Biochemist: The target is a DUF3892 domain-containing protein from Cystobacterineae, and the binder is a nanobody.

Target sequence: MAKWADFIISAVRYDSSGTHIKALKVHVDDGRAHMPRGSIWTFEDVAREILNGHTFITTVRDPNEEGEYAPGAFVHLTLRTHQDKSRKDNLTNLPQF

Starting nanobody: QVQLQESGGGLVQPGGSLRLSCAASGSDFHVISSGWYRQTPGNQRELVATISLNGRIEYADSLKGRFTISRENAENTVYLQMNSLKPEDTAIYYCKYTLGFYDEPRRDYWGQGTQVTVSS

The predicted pose of the binder on its target:
């Protein structure tokens, strides 16, 4: 069996508003098809490991085999302006360079 | 409960070699990263080397080429091969593990420390 990434994310918990990631269930990808248990990571933990060069992939359930995981999509960090998280409002109003 | 078993320190002549080992045992866990730090009296603990789950290795710049970190995944053991030892390498060496557990936050664990003395 081949390894997909360094880590697999199988579940997410959002805060009560549904807009911020509160926790992620993260598994070590050791190349096995069955890895249903994982540990609880914060968003900050995942971000730190991505910046340290580790790869993360989401999972989807294999529709033909219960309890098995199939690869979903690789995870990456992005920066964007957003009213909920930005220290500056209206970045589109900045003078042009 | 996780236990870390360190070994391999001691007294060595300048130019000599030592190999430190640190085994993690206990409840079901998975290793996220492991490594070695050292501390001299009056100073803060400093990085020596780390090895991440994906095999990425980092060394303190001043120790590159003399020290080699490695691991044995089947026994959850990390090693530090120290060559060309100098009196300035005298310190207490600590292993560190970052571990994940079923449905719990990941945690850092430190060994008790192993004395390395390089006599000049």

How does this design sit on the target?

Structural biologist: It has no reliably predicted position. All the structures and outcomes we discuss are computed, and none has been checked by experiment. Residues are numbered sequentially along each chain, without an antibody scheme.

Biochemist: The first trial combines S52N and R56L in CDR2 with E104L in CDR3. What happens?

Structural biologist: A predicted loss, so the starting design remains the current lead. The binder trades two charged side chains for leucines and a serine for a larger amide. Neither design has a dependable pose, so contacts cannot explain the result.

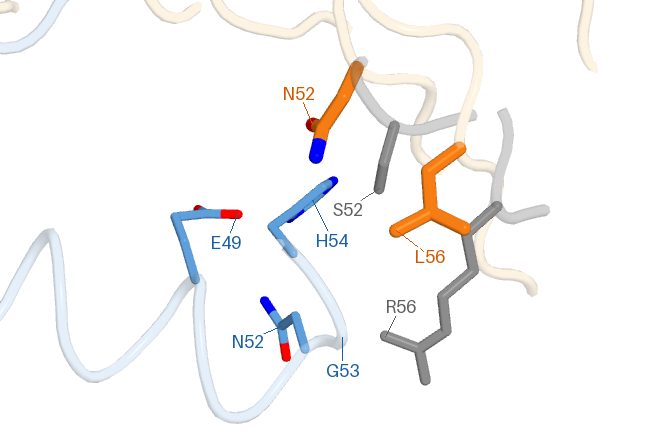
R56L and S52N with target Glu49, Asn52, Gly53 and His54, showing old side chains in gray, new ones in orange and target residues in blue. Here and below, any dashes link polar atoms that lie close in one sampled model; the text follows the consensus of the predictions, so the two can differ.

Biochemist: What about N54Y, in CDR2?

Structural biologist: That also gives a predicted loss. A small amide becomes a bulky aromatic ring, but the binder's placement is uncertain before and after, leaving the cause open.

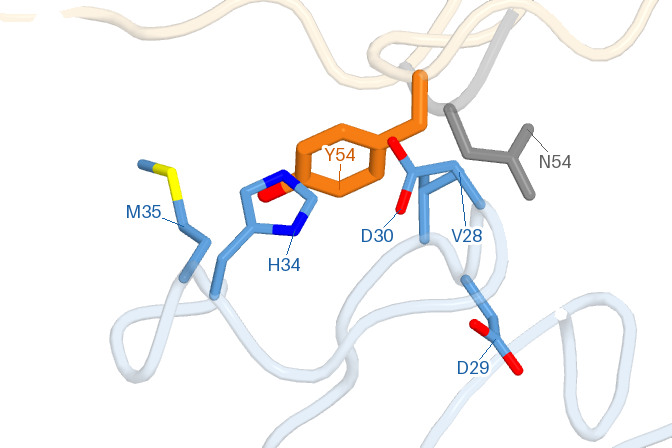
N54Y, with the old binder laid onto the new pose, near target Val28, Asp29, Asp30, His34 and Met35.

Biochemist: And G100P, in CDR3?

Structural biologist: It brings a predicted gain and becomes the current lead. The binder now takes a defined position, with its Pro100 against Ser39 on a target strand. Glycine is flexible and proline restricts the backbone, so the replacement may hold CDR3 in a shape that suits this strand.

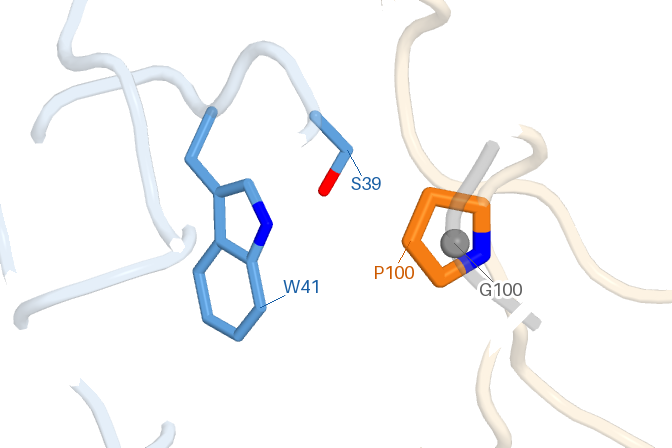
G100P with target Ser39 and Trp41.

Biochemist: With Pro100 in place, what comes of L53M, Y102E and D103Q?

Structural biologist: The predicted loss is large. In the current lead, binder Leu53 rests on target Phe7 and His54, and binder Tyr102 lies against target Arg37. The binder's Asp103 forms a salt bridge with that arginine and a backbone hydrogen bond with target Gly38. The variant has no clear placement, and any of the three replacements could be responsible.

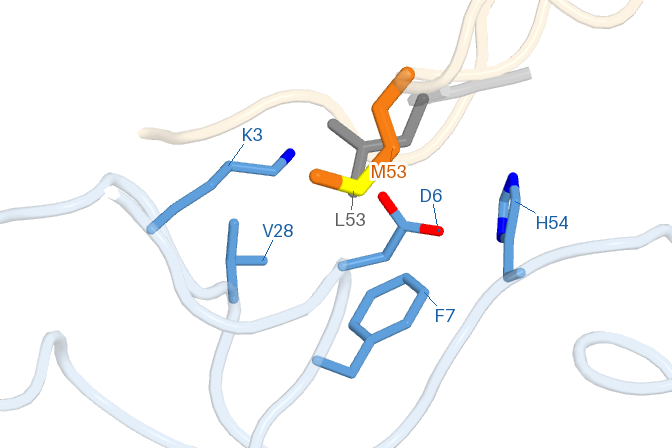
L53M with target Asp6, Phe7, Val28 and His54.

Biochemist: How does H30N fare, in CDR1?

Structural biologist: It comes out as a predicted loss. Binder His30 touches target Val28 and hydrogen-bonds to target Ser39, whereas with asparagine the pose becomes uncertain. The shorter side chain may be unable to keep those contacts in this design.

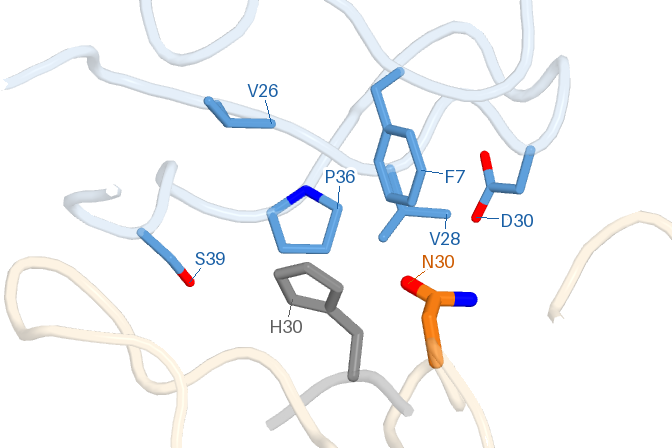
H30N with target Val28, Asp30, Pro36 and Ser39.

Biochemist: What does R106P do in CDR3?

Structural biologist: The prediction is essentially unchanged, so the current lead stays. Binder Arg106 makes salt bridges with target Asp45 and Glu49, but sits near the like charge of target Arg48. Proline instead nestles against target Ser39 and Trp41.

Elsewhere, binder His30 gains a hydrogen bond to target Asp30, and binder Leu53 reaches target Asp6. In exchange, the binder loses Arg56's hydrogen bond to the target's Asn52 backbone, Pro100's contact with target Ser39, and Asp103's salt bridge with target Arg37. These shifts appear to cancel out.

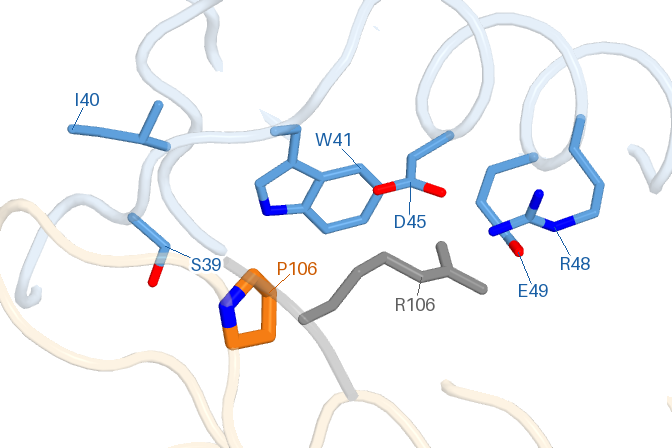
R106P with target Ser39, Trp41, Asp45, Arg48 and Glu49.

Biochemist: And P105E, next door?

Structural biologist: A large predicted loss. Binder Pro105 only grazes target Ile40, yet with glutamate there is no settled pose. The proline may matter more for shaping CDR3 than for touching the target.

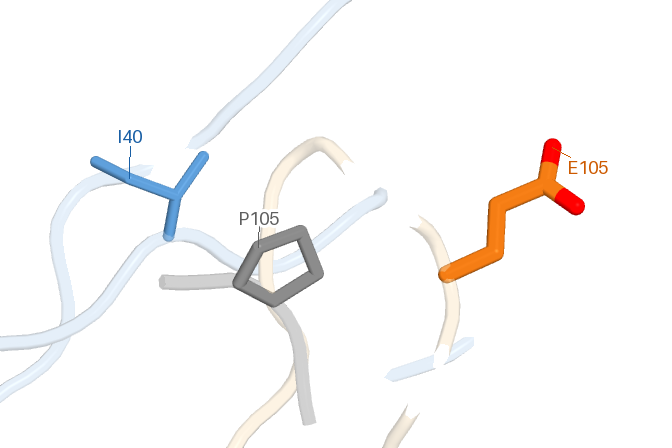
P105E, with the variant laid onto the earlier design's pose, beside target Ile40.

Biochemist: The next trial combines H30N, F101E and R106P. What is the outcome?

Structural biologist: Together they yield a predicted gain, and all three join Pro100 in the current lead. Binder Asn30 keeps histidine's contact with target Val28 and hydrogen-bonds to target Asp30 instead of Ser39. Where binder Phe101 only brushes target Ser39, Glu101 bonds to it through its own backbone. Binder Pro106 again lies on target Ser39 and Trp41, with the same changes at binder positions 53, 56, 100 and 103 as before.

Removing a little-used hydrophobic ring may help, but F101E is not tried alone, and neither companion helps singly. The credit belongs to the combination.

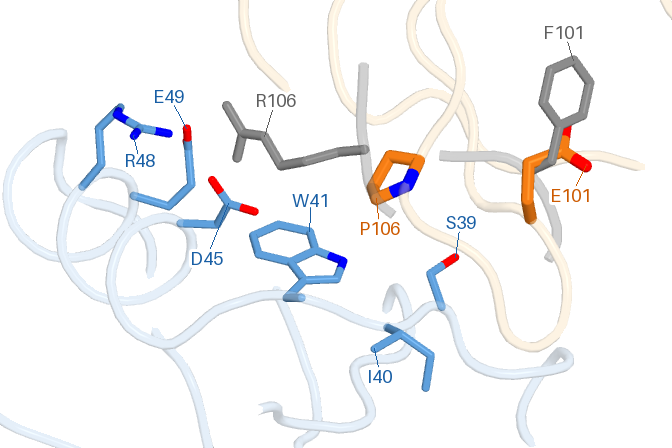
R106P and F101E with target Ser39, Trp41, Asp45, Arg48 and Glu49.

Biochemist: Back in CDR2, what about N54F?

Structural biologist: That causes a large predicted loss. Binder Asn54 hydrogen-bonds to a target loop, at His54 and the backbone of Gly53. Phenylalanine's side chain cannot make such bonds, and the pose is no longer defined. Tyrosine also loses here in the starting design, suggesting that a bulky ring suits this position poorly.

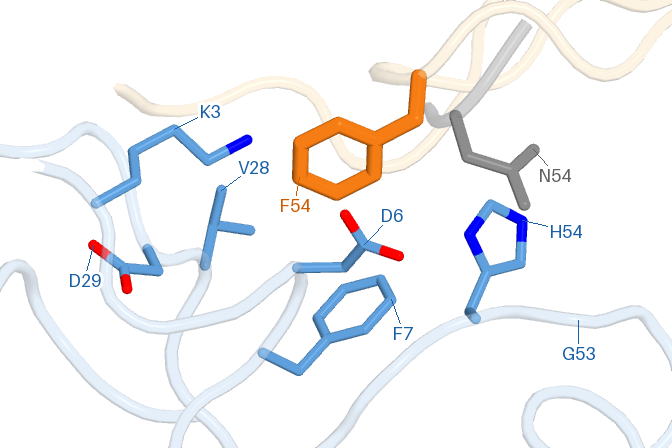
N54F with target Asp6, Phe7, Gly53 and His54.

Biochemist: What follows from N30K?

Structural biologist: A predicted loss. Lysine might seem a natural partner for target Asp30, but the variant cannot be placed reliably. It may be too long to reproduce asparagine's fit against target Val28 and Asp30, and the target's nearby Arg32 could repel it.

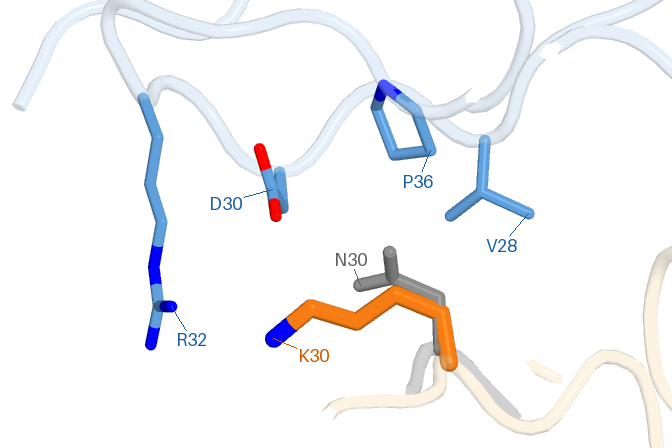
N30K with target Val28, Asp30, Arg32 and Pro36.

Biochemist: And N30Y at the same position?

Structural biologist: Here the predicted loss is large. The compact amide bonded to target Asp30 gives way to a big ring, and the placement becomes uncertain. Crowding is plausible, although size cannot be the whole story, since histidine does better than asparagine in an earlier design.

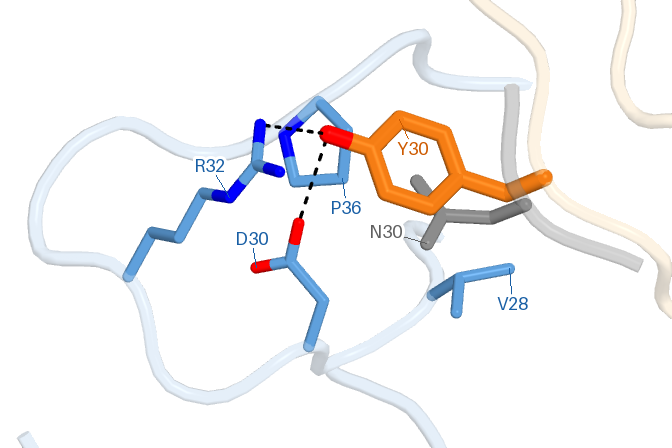
N30Y with target Val28, Asp30, Arg32 and Pro36.

Biochemist: How do S52T, Y102F and P106D do together?

Structural biologist: They produce a large predicted loss, with no dependable pose. In the current lead, binder Ser52 skims target His54, binder Tyr102 leans on target Arg37, and binder Pro106 meets target Ser39 and Trp41. Aspartate would free the backbone and put a charge beside that tryptophan, but its effect cannot be separated from the other two.

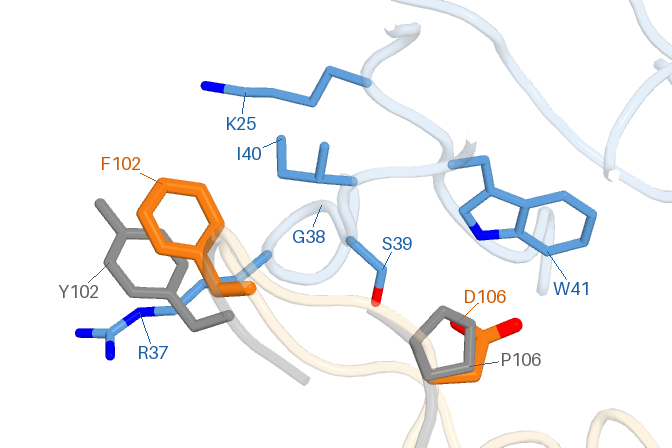
P106D and Y102F, with the variant laid onto the earlier design's pose, near target Lys25, Arg37, Ser39 and Trp41.

Biochemist: What about D28Q and I32F in CDR1, with Y102D?

Structural biologist: Another large predicted loss, and the pose is unresolved. Glutamine removes the charge behind binder Asp28's salt bridge with target Arg32. Phenylalanine adds bulk where binder Ile32 already meets target Phe7, and aspartate removes the ring lying against target Arg37. Each could contribute.

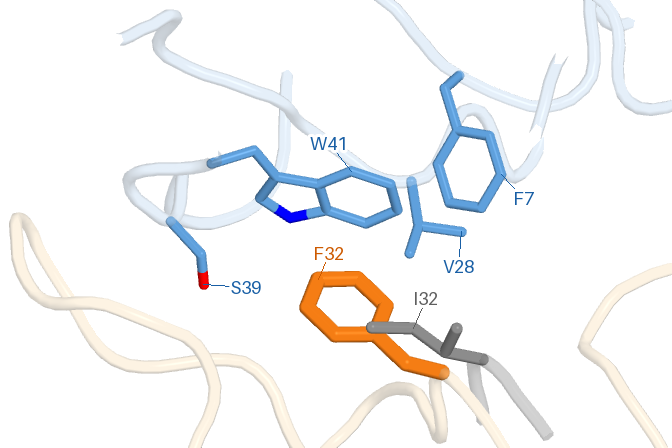
I32F with target Phe7, Val28, Ser39 and Trp41.

Biochemist: And Y102E?

Structural biologist: This is a large predicted gain, and Glu102 enters the current lead. Like tyrosine, it lies against target Arg37, but it adds a salt bridge with target Lys25 and a hydrogen bond to the backbone of target Gly38. Its charge and reach seem well matched to this basic patch.

The same replacement is part of the earlier losing trial with L53M and D103Q. Those companions, or the different design underneath, may have masked its value.

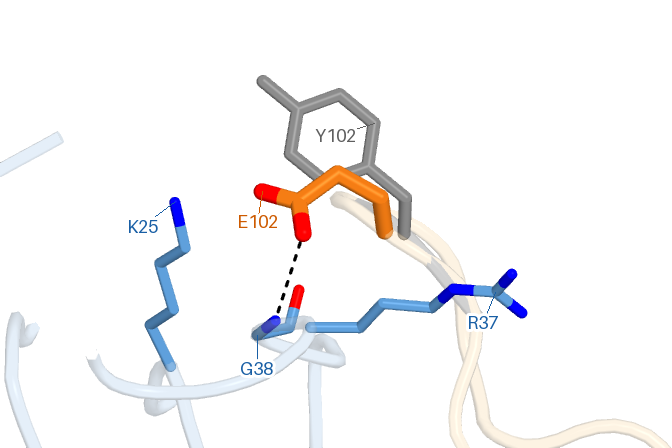
Y102E with target Lys25, Arg37 and Gly38.

Biochemist: From there, what do S52L, E58I and R107E change?

Structural biologist: The prediction stays about level, and they are not kept. Binder Leu52 contacts target Asn52 and His54, where serine hardly reaches the histidine. Binder Ile58 just brushes target Asn52, while the original glutamate has no lasting contact, and neither residue at binder position 107 has one. Binder Asn54 gains a hydrogen bond to the target's Asn52 backbone, but binder Ile32 loses contact with target Trp41, perhaps offsetting the additions.

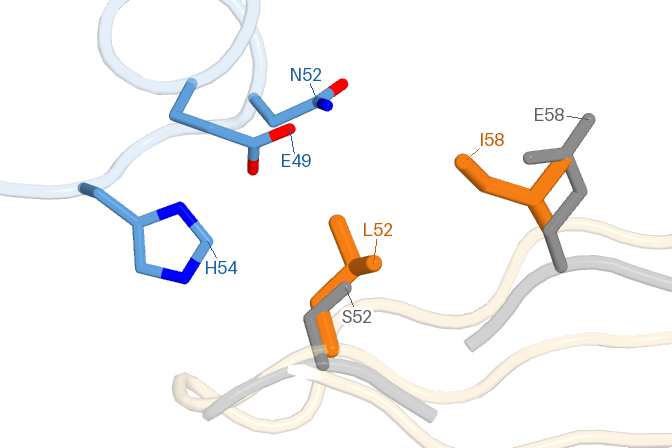
S52L and E58I with target Glu49, Asn52 and His54.

Biochemist: What happens with N54S, E102H and P105R?

Structural biologist: A large predicted loss follows, and the binder has no clear position. Serine shortens the side chain that bonds to target Gly53 and His54, histidine removes the charge paired with target Lys25, and arginine replaces the rigid proline near target Ile40. The trial cannot tell us which matters most.

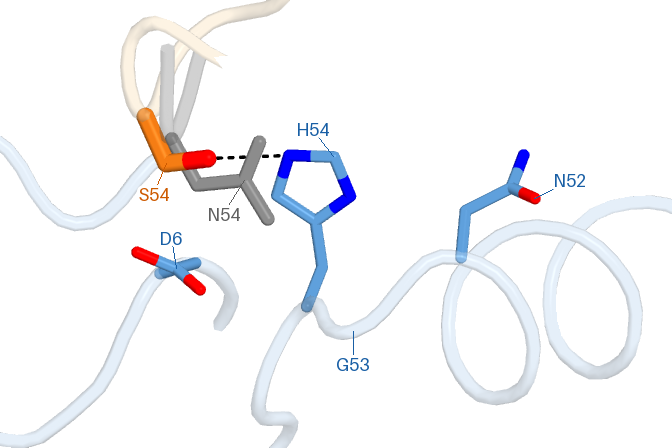
N54S with target Asp6, Asn52, Gly53 and His54.

Biochemist: How about E58I alone?

Structural biologist: By itself it gives a predicted loss. Neither glutamate nor isoleucine at this CDR2 position keeps a consistent contact with the target, so the contacts offer no explanation.

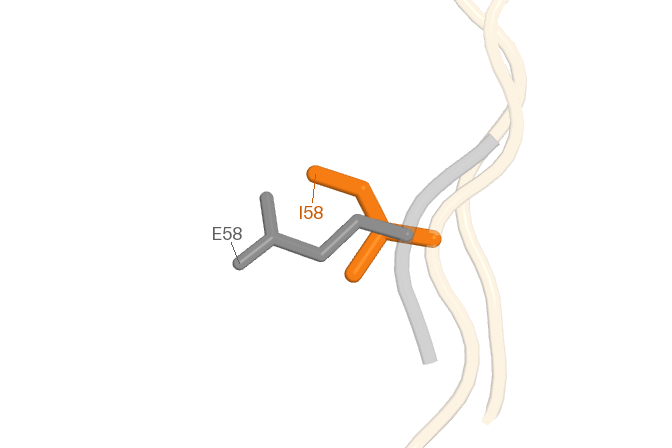
E58I, with no target residue near enough to be drawn.

Biochemist: And T98K, in CDR3?

Structural biologist: There is no appreciable predicted change, and the current lead keeps threonine. Neither side chain engages the target steadily, which may be why the added charge is tolerated.

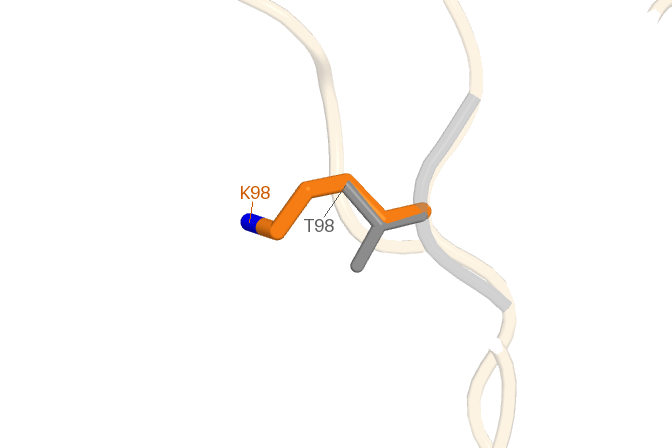
T98K, with no target residue close enough to show.

Biochemist: What does D103T do?

Structural biologist: It leads to a large predicted loss. In the current lead, binder Asp103 forms a salt bridge with target Lys25 and a backbone-to-backbone hydrogen bond with target Gly38. With threonine the pose is uncertain. It lacks the charge, and its branching close to the main chain might also disturb the backbone pairing.

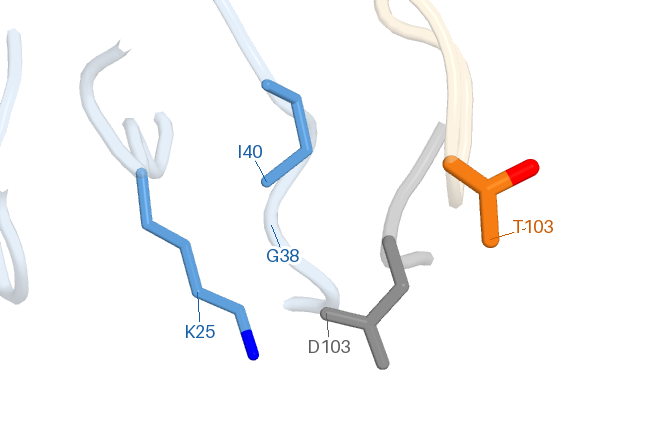
D103T with target Lys25, Gly38 and Ile40.

Biochemist: Which design is best overall?

Structural biologist: The one carrying H30N, G100P, F101E, Y102E and R106P. It shows a large predicted gain over the start, with moderate confidence in its modelled interface.

Final nanobody: QVQLQESGGGLVQPGGSLRLSCAASGSDFNVISSGWYRQTPGNQRELVATISLNGRIEYADSLKGRFTISRENAENTVYLQMNSLKPEDTAIYYCKYTLPEEDEPPRDYWGQGTQVTVSS

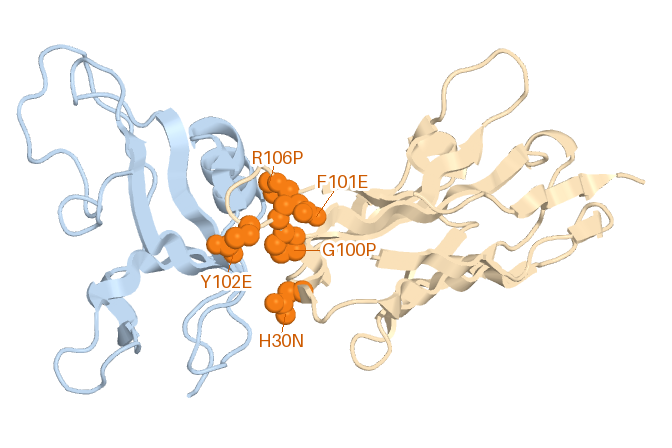
The whole final complex, with the target in pale blue, the binder in pale orange and side chains that differ from the start as orange spheres.

Biochemist: So what does this target want from a binder?

Structural biologist: The predictions favor a CDR3 that runs along target Gly38, Ser39 and Ile40, bonding through the backbone of binder residues 101, 103 and 104. They favor acidic side chains facing target Lys25, and both Glu102 and Asp103 have support from single replacements. Binder prolines at 100 and 105 probably shape the loop, while Pro106, against target Trp41, is favored only as part of a combination.

In CDR2 and CDR1, the preferred design has compact hydrogen-bonding side chains: Asn54 for target Gly53 and His54, and, with this CDR3, Asn30 for target Asp30. Hydrophobic binder Ile32 and Leu53 rest on target Phe7, and binder Asp28 pairs with target Arg32, although no trial isolates those three.

The predictions argue against bulky rings at binder position 54, lysine or tyrosine at 30, glutamate in place of Pro105, and giving up the negative charge at 102 or 103.